Q: The target is an ASCH domain-containing protein from Bacillota, possibly just one domain of it: MFALNFQSSHHEELLQSRIKNCTVRLGDLREVYAENSLVWITFGKKLSPRKKMYQAIIDKIHIKKFSQLTAEDLVHQNPTITTTEELIKFFETLYAKSISPNDIVSVIYFSEVLGE

The starting binder is this nanobody: QVQLQESGGGLVQAGGSLRLSCAASGNILRYFDNGWYRQAPGKEREFVAAIDSGGSTKYADSVKGRFTISRDNAKNTVYLQMNSLKPEDTAVYYCASLDLLYWGQGTQVTVSS

The two are predicted to dock like this:
């Protein structure tokens, strides 16, 4: 069972409020995150230990270009990043490289698996 | 199915060098934090080095200045260059995807005095 990691306390708040049920990741990650598979939701900053928080199911994974991202994709991923242009700049910093609107992303929707 | 396969381990004399490689079965390493861990007999698995998706690195204090982690995104491979090896570096070395909480099967490094 693979993990889906989140790096910030803002993500923790969004997940708790059920607003965040989507994440956008660079590249085609369908070989890692298959629809209907279980994953650990984890938190940890880059290069730091990852903390397991809860289990989730991958509901959907869509492969899109940055230019094809919708407002729905963005609002459910992170309300503080409201435009594709903002997300591109964020990813350029994160990956230390130039990002084109034609580059491929994985849009991953997930649901928490609730215990008893 | 993503898999991580380590190679390059072996027997080396103290002061020698080895380069470990970790190949992924998919063109995915460049999107994640990757790292190396090691486990000596009777000890817990310990952190050695990591590289993030942007190329920043982190090292355990015990290996700083001697070991270098790098990644070749075109080959989907992570490397660990180990110089000035010491007997206490003897361990099974595991490649890891830190974001996926996923580990390879490990490669043995043995440093003789």
């Amino acid at each position: 069972m693979f993990a889906l990691n989140f790096q910030s306390s803002h993500h923790e708040e969004l997940l708790q409020s059920r607003i965040k049920n989507c994440t956008v990741r660079l590249g085609d990650l369908r070989e890692v995150y298959a629809e209907n598979s279980l994953v650990w939701i984890t938190f940890g900053k880059k290069l730091s230990p990852r903390k397991k928080m809860y289990q989730a199911i991958i509901d959907k994974i869509h492969i899109k270009k940055f230019s094809q991202l919708t407002a729905e994709d963005l609002v459910h991923q992170n309300p503080t990043i409201t435009t594709t242009e903002e997300l591109i700049k964020f990813f350029e910093t994160l990956y230390a490289k130039s990002i084109s609107p034609n580059d491929i992303v994985s849009v991953i929707y997930f649901s928490e698996v609730l215990g008893e | 199915q993503v898999q991580l396969q380590e190679s390059g381990g072996g027997l080396v004399q103290a002061g020698g060098s080895l380069r470990l490689s970790c190949a992924a079965s998919g063109n995915i390493l460049r999107y994640f934090d990757n790292g190396w861990y090691r486990q000596a007999p009777g000890k817990e698995r310990e952190f050695v080095a990591a590289i993030d998706s942007g190329g920043s690195t982190k090292y355990a204090d015990s290996v700083k200045g001697r070991f270098t982690i790098s990644r070749d995104n075109a080959k989907n491979t992570v490397y660990l260059q180990m110089n000035s090896l010491k007997p206490e570096d003897t361990a099974v070395y595991y490649c890891a995807s830190l974001d996926l909480l996923y580990w390879g099967q490990g490669t043995q490094v043995t440093v003789s005095s």

How does it sit?

A: Every structure and binding effect described here is computed, not measured. Numbering runs sequentially along each chain. The nanobody's CDR1 meets target L26, G27 and L29, CDR2 lies against target K46, L47 and Y95, and CDR3 reaches target F2, A3 and V32. Binder D33 and D99 both form salt bridges with target R50.

Q: The first mutant has S53->V in CDR2 and L98->I in CDR3. S53 hydrogen-bonds to target K46 and touches Y95; L98 grazes target R50. Is it worth pursuing?

A: Yes, it is predicted to bind better and becomes the parent. V53 rests against target L94 and Y95, and I98 against R50. The added nonpolar contact probably outweighs the lost hydrogen bonding, though either mutation could be responsible.

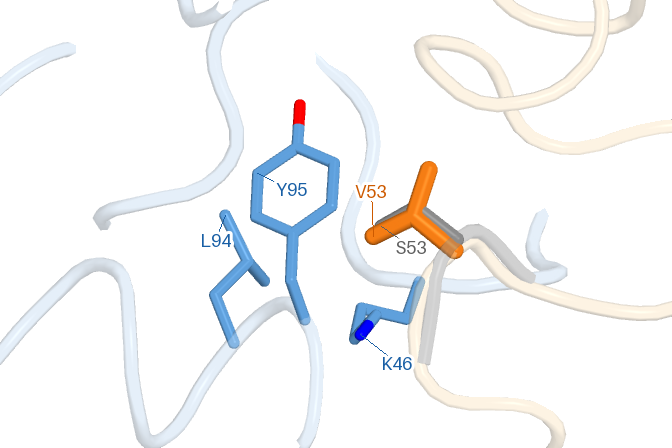
S53->V beside target K46, L94 and Y95, with the old side chain gray, the new one orange and the target blue. Here and below, any dashes link polar atoms that lie close in one sampled model; the text counts only contacts that most of the models share.

Q: Y31, in CDR1, covers target L26, G27 and L29. L100, in CDR3, touches target F2, V32 and Y33 and pairs backbones with A3. What would you expect from Y31->F with L100->R?

A: Expect weaker binding, likely. F31 keeps those contacts, but R100 moves to target L47 and S48, near the like-charged R50. Repulsion and the lost backbone pairing are plausible causes.

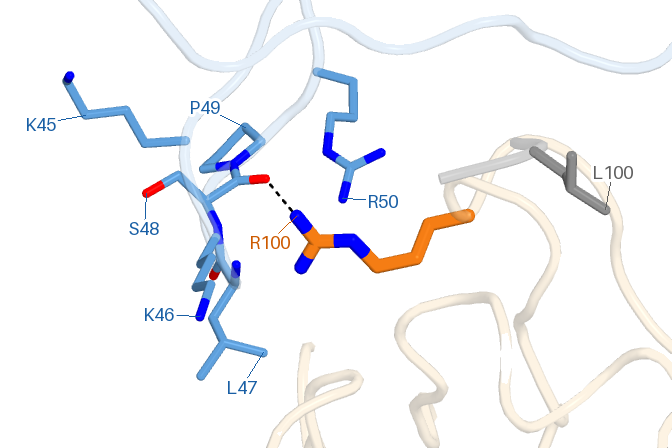
L100->R near target L47, S48 and R50, with the old binder laid onto the new pose.

Q: Take D33->Q in CDR1, G54->D in CDR2 and Y102->M in CDR3. D33 contacts target L47 and R50, G54 bonds to target L94 backbone to backbone, and Y102 touches target F2. Which way does binding move?

A: Upward in the prediction, so all three carry forward. D54 forms a salt bridge with target K46 and touches Y95, perhaps compensating for Q33 giving up the R50 bridge. M102 still meets target F2.

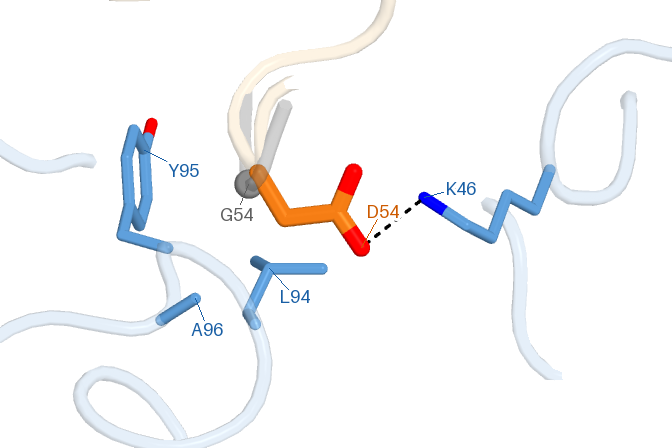
G54->D beside target K46, L94 and Y95.

Q: F32, in CDR1, touches target L29; D52, in CDR2, bridges to target K46 and touches L47. Do F32->L and D52->V strengthen or weaken binding?

A: They are predicted to weaken it. L32 finds no lasting partner, while V52 still touches both target residues but cannot pair with the lysine's charge. Either loss could matter.

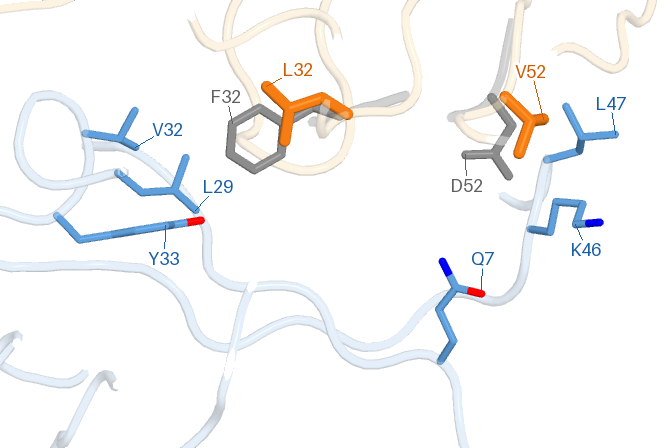
D52->V and F32->L with target L29, K46 and L47.

Q: Q33 touches target L47; L100 meets target A3, V32 and Y33. Is Q33->E with L100->I an improvement over the parent?

A: Yes, a predicted improvement, making this the new parent. E33 restores the salt bridge to target R50 and hydrogen-bonds to the L47 backbone, a likely benefit. I100 keeps the backbone bond to target A3 and the V32 contact.

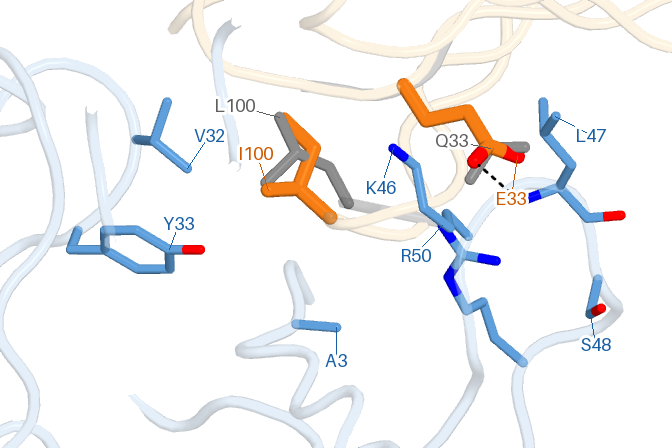
L100->I and Q33->E with target A3, V32, L47 and R50.

Q: Besides its nonpolar contacts, Y31 now has a backbone hydrogen bond with target Y95. D54 contacts target K46 and Y95. Does Y31->T with D54->E merit pursuing?

A: No, modelled binding is worse. E54 keeps the salt bridge but leaves target Y95, and T31 only brushes target L29. Threonine seems too small to cover what the ring did.

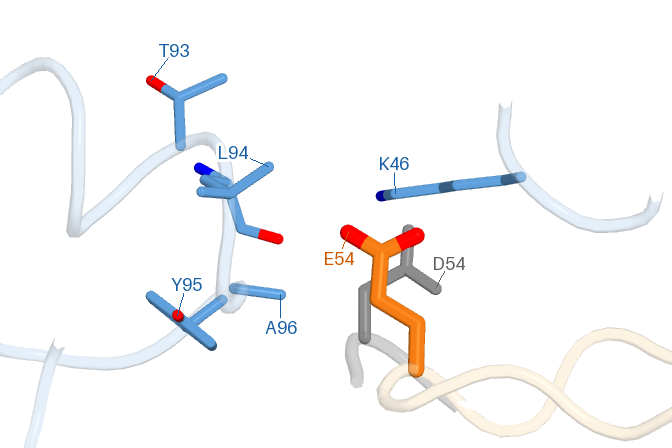
D54->E near target K46 and Y95.

Q: I51 and T57, in CDR2, hardly reach target L47. What should I expect from I51->L with T57->W?

A: Expect roughly unchanged binding; the parent stays. Both new residues remain marginal to the interface, which may be why even tryptophan adds nothing.

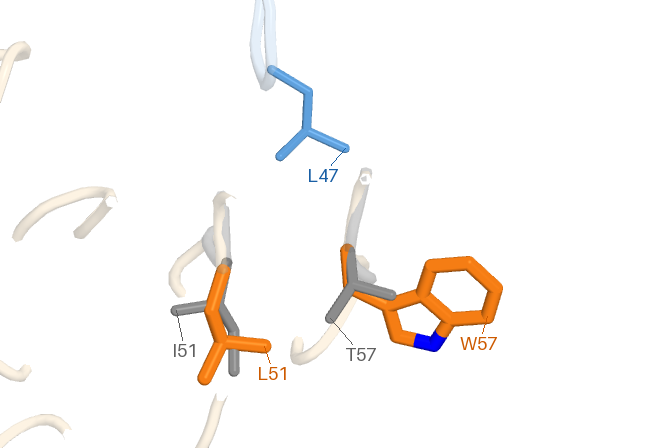
I51->L and T57->W near target L47.

Q: D54 bridges to target K46, CDR3's D99 bridges to target R50, and I100 meets target A3 and V32. What direction does binding take with D54->P, D99->I and I100->R?

A: Steeply downward, as computed. P54 touches target A96, I99 takes over the A3 and V32 contacts, and R100 only skims F2. Removing two salt bridges together is probably costly.

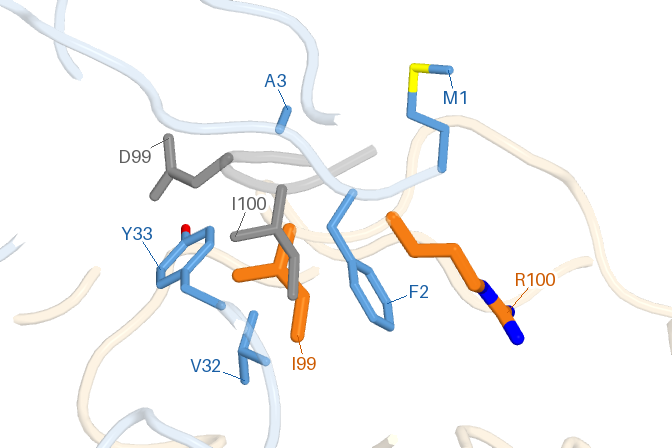
D99->I and I100->R near target F2, A3 and V32, with the old binder superposed on the new pose.

Q: D99 pairs with target R50, and its neighbour L101 lies against target A3 and W40. Is binding stronger or weaker with D99->G and L101->V?

A: It is predicted to be much weaker. Glycine cannot make the salt bridge, and the shorter V101 keeps target A3 but misses W40. Both losses may contribute.

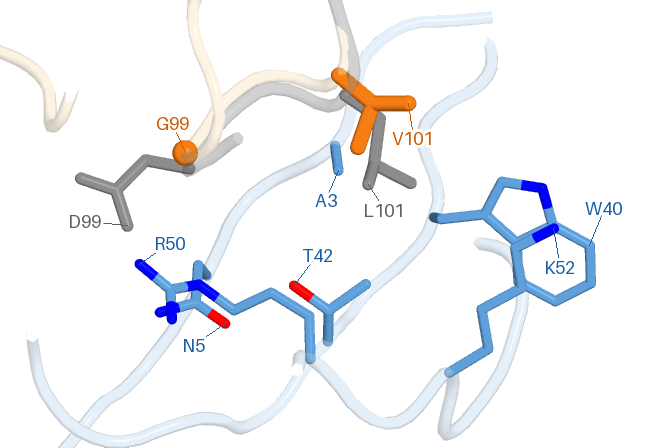
L101->V and D99->G with target A3, W40 and R50.

Q: V53 touches target L94 and Y95, and D99 holds target R50. Does V53->S with D99->I improve on the parent?

A: No, it is a large predicted step backward. S53 loses target L94, and I99 turns to target A3 and V32. New hydrogen bonds from binder S97 and I98 to target R50 apparently cannot replace the charge pair.

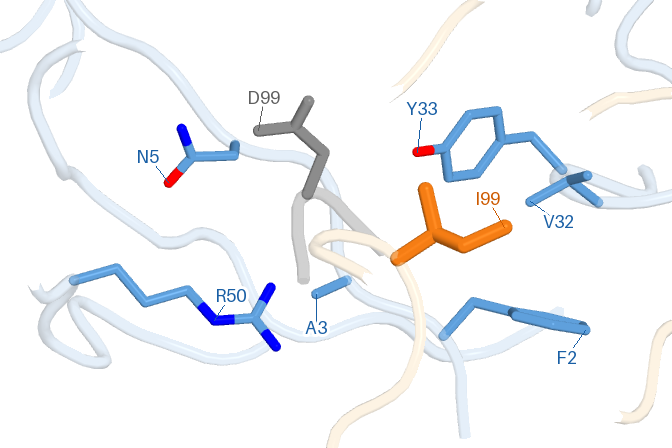
D99->I with target A3, V32 and R50.

Q: A50, in CDR2, grazes target L47, and M102 touches target F2. Is A50->V with M102->R worth pursuing?

A: No, it is predicted to bind worse. V50 gains contact with target L47, and R102 still meets F2. However, binder D52 loses its contact with target L47 and binder K58 its hydrogen bond there, so valine may crowd them.

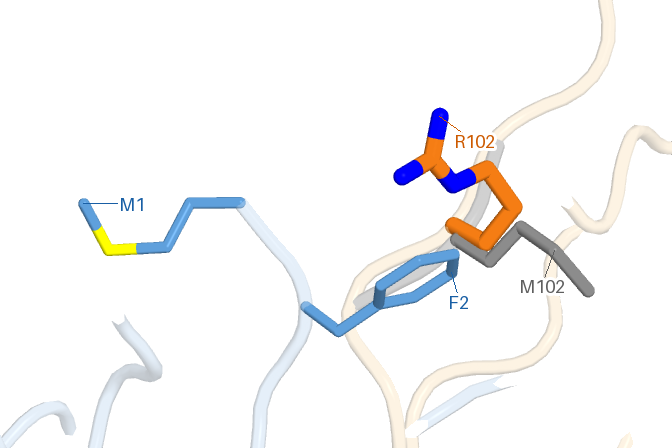
M102->R beside target M1 and F2.

Q: E33 contacts target L47 and R50, CDR2's K58 touches and hydrogen-bonds to target L47, and I100 meets target A3 and V32. What would you expect from E33->D, K58->G and I100->L?

A: Expect weaker binding, probably. D33 keeps its salt bridge and L100 its backbone pairing, but D33 and G58 largely let go of target L47, the likeliest cost.

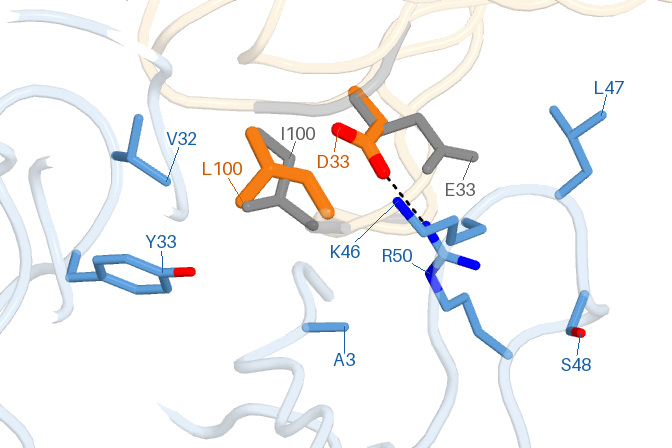
I100->L and E33->D with target A3, V32, L47 and R50.

Q: G26, in CDR1, is only just in reach of target E31, as T57 is of target L47. Which way do G26->K and T57->M move binding?

A: Neither way in the prediction, so the parent stands. K26 touches target E31 without forming a salt bridge, and M57 remains peripheral.

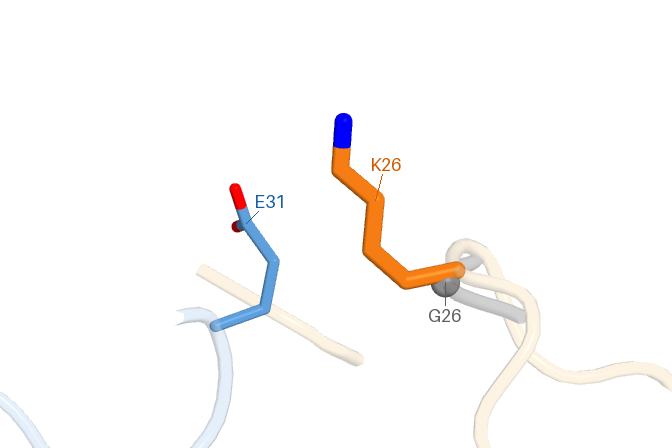
G26->K beside target E31.

Q: E33 and D54 pair with target R50 and K46, respectively. Do E33->Y and D54->Y strengthen or weaken binding?

A: They are predicted to weaken it greatly. Y54 lies against target Y95 and A96, while Y33 scarcely reaches K46. Aromatic bulk seems a poor substitute for charge beside these basic residues.

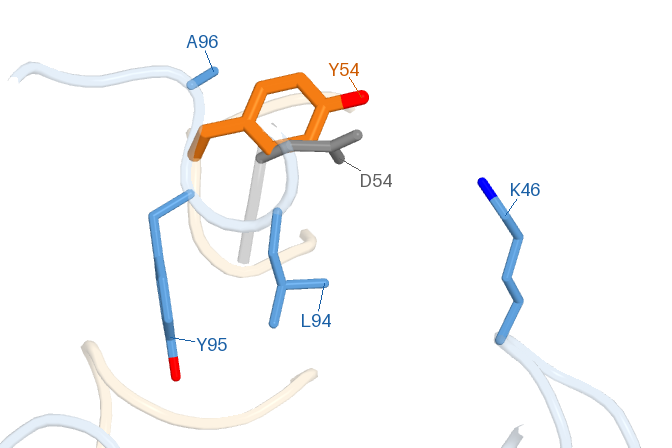
D54->Y with target K46, Y95 and A96.

Q: E33 holds target L47 and R50; I100 sits by target A3 and V32. Is E33->D with I100->F an improvement?

A: No, predicted binding falls sharply. D33 keeps its hydrogen bond and salt bridge, but F100 moves to target L47, S48 and P49. The pose shifts, pulling binder Y31 off target L26 and G27. The ring may not fit where isoleucine sits.

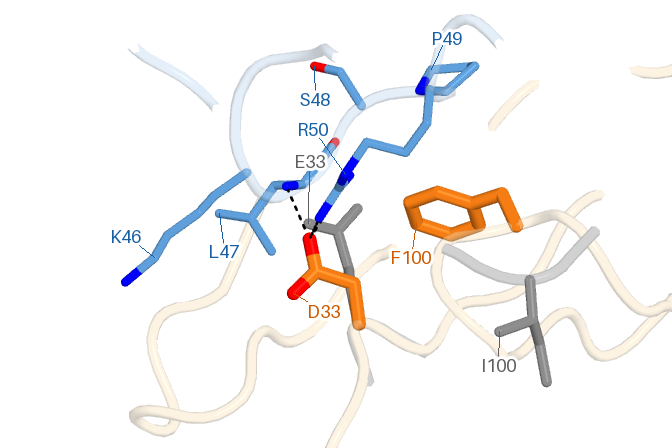
I100->F and E33->D near target L47, P49 and R50, with the old binder overlaid on the new pose.

Q: D99 bridges to target R50, and I100 meets target A3 and V32. Is D99->L with I100->L worth pursuing?

A: No, modelled binding is far worse. L100 keeps both contacts, while L99 touches target N5 and R50 with no charge to offer. That points to the lost salt bridge, although position 99 never changes alone.

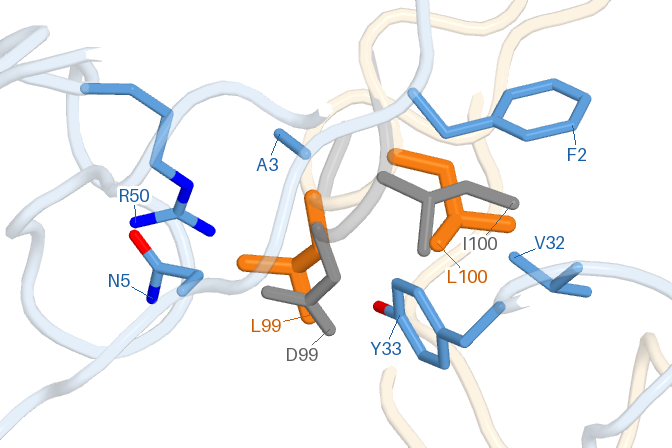
I100->L and D99->L with target A3, N5, V32 and R50.

Q: F32 touches target L29 and V32, I51 grazes target L47, and V53 touches target L94 and Y95. What do you expect from F32->R, I51->W and V53->I?

A: Expect much weaker binding. The mutant cannot be placed reliably on the target, so there are no trustworthy contacts to explain why.

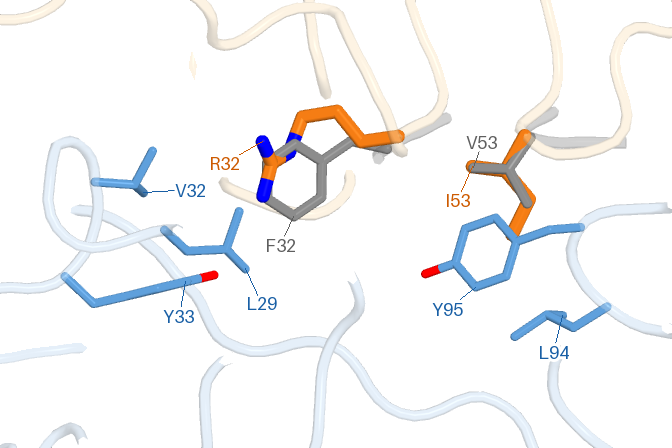
F32->R and V53->I with target L29, V32, L94 and Y95.

Q: Which design comes out best?

A: The parent carrying D33->E, S53->V, G54->D, L98->I, L100->I and Y102->M. Its predicted binding is far better than the starting design's, with a confidently modelled interface: QVQLQESGGGLVQAGGSLRLSCAASGNILRYFENGWYRQAPGKEREFVAAIDVDGSTKYADSVKGRFTISRDNAKNTVYLQMNSLKPEDTAVYYCASIDILMWGQGTQVTVSS

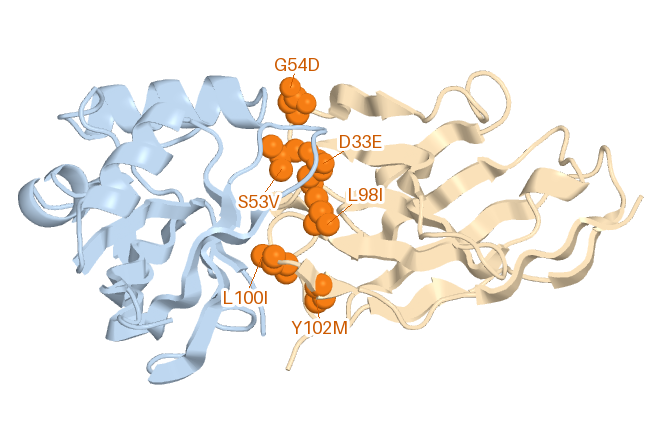
The whole final complex, target pale blue and binder pale orange, with side chains that differ from the start as orange spheres.

Q: What does this target want from a binder?

A: The predictions favor acids facing its basic residues: binder E33 and D99 at target R50, and binder D52 and D54 at target K46. Binder E33 and K58 also hold the target's L47 backbone.

Around these, they favor fitted hydrophobic side chains: aromatic Y31 and F32 by target L29, V53 against target L94 and Y95, I100 by target V32 with its backbone paired to A3, and L101 reaching target W40. Binder positions 26 and 57 appear tolerant but offer little.

Since mutations always come in groups, individual effects remain inferences. Still, the predictions argue against shrinking 31 or 32, putting arginine or phenylalanine at 100, and especially removing the acid at 99, which accompanies a large predicted loss every time.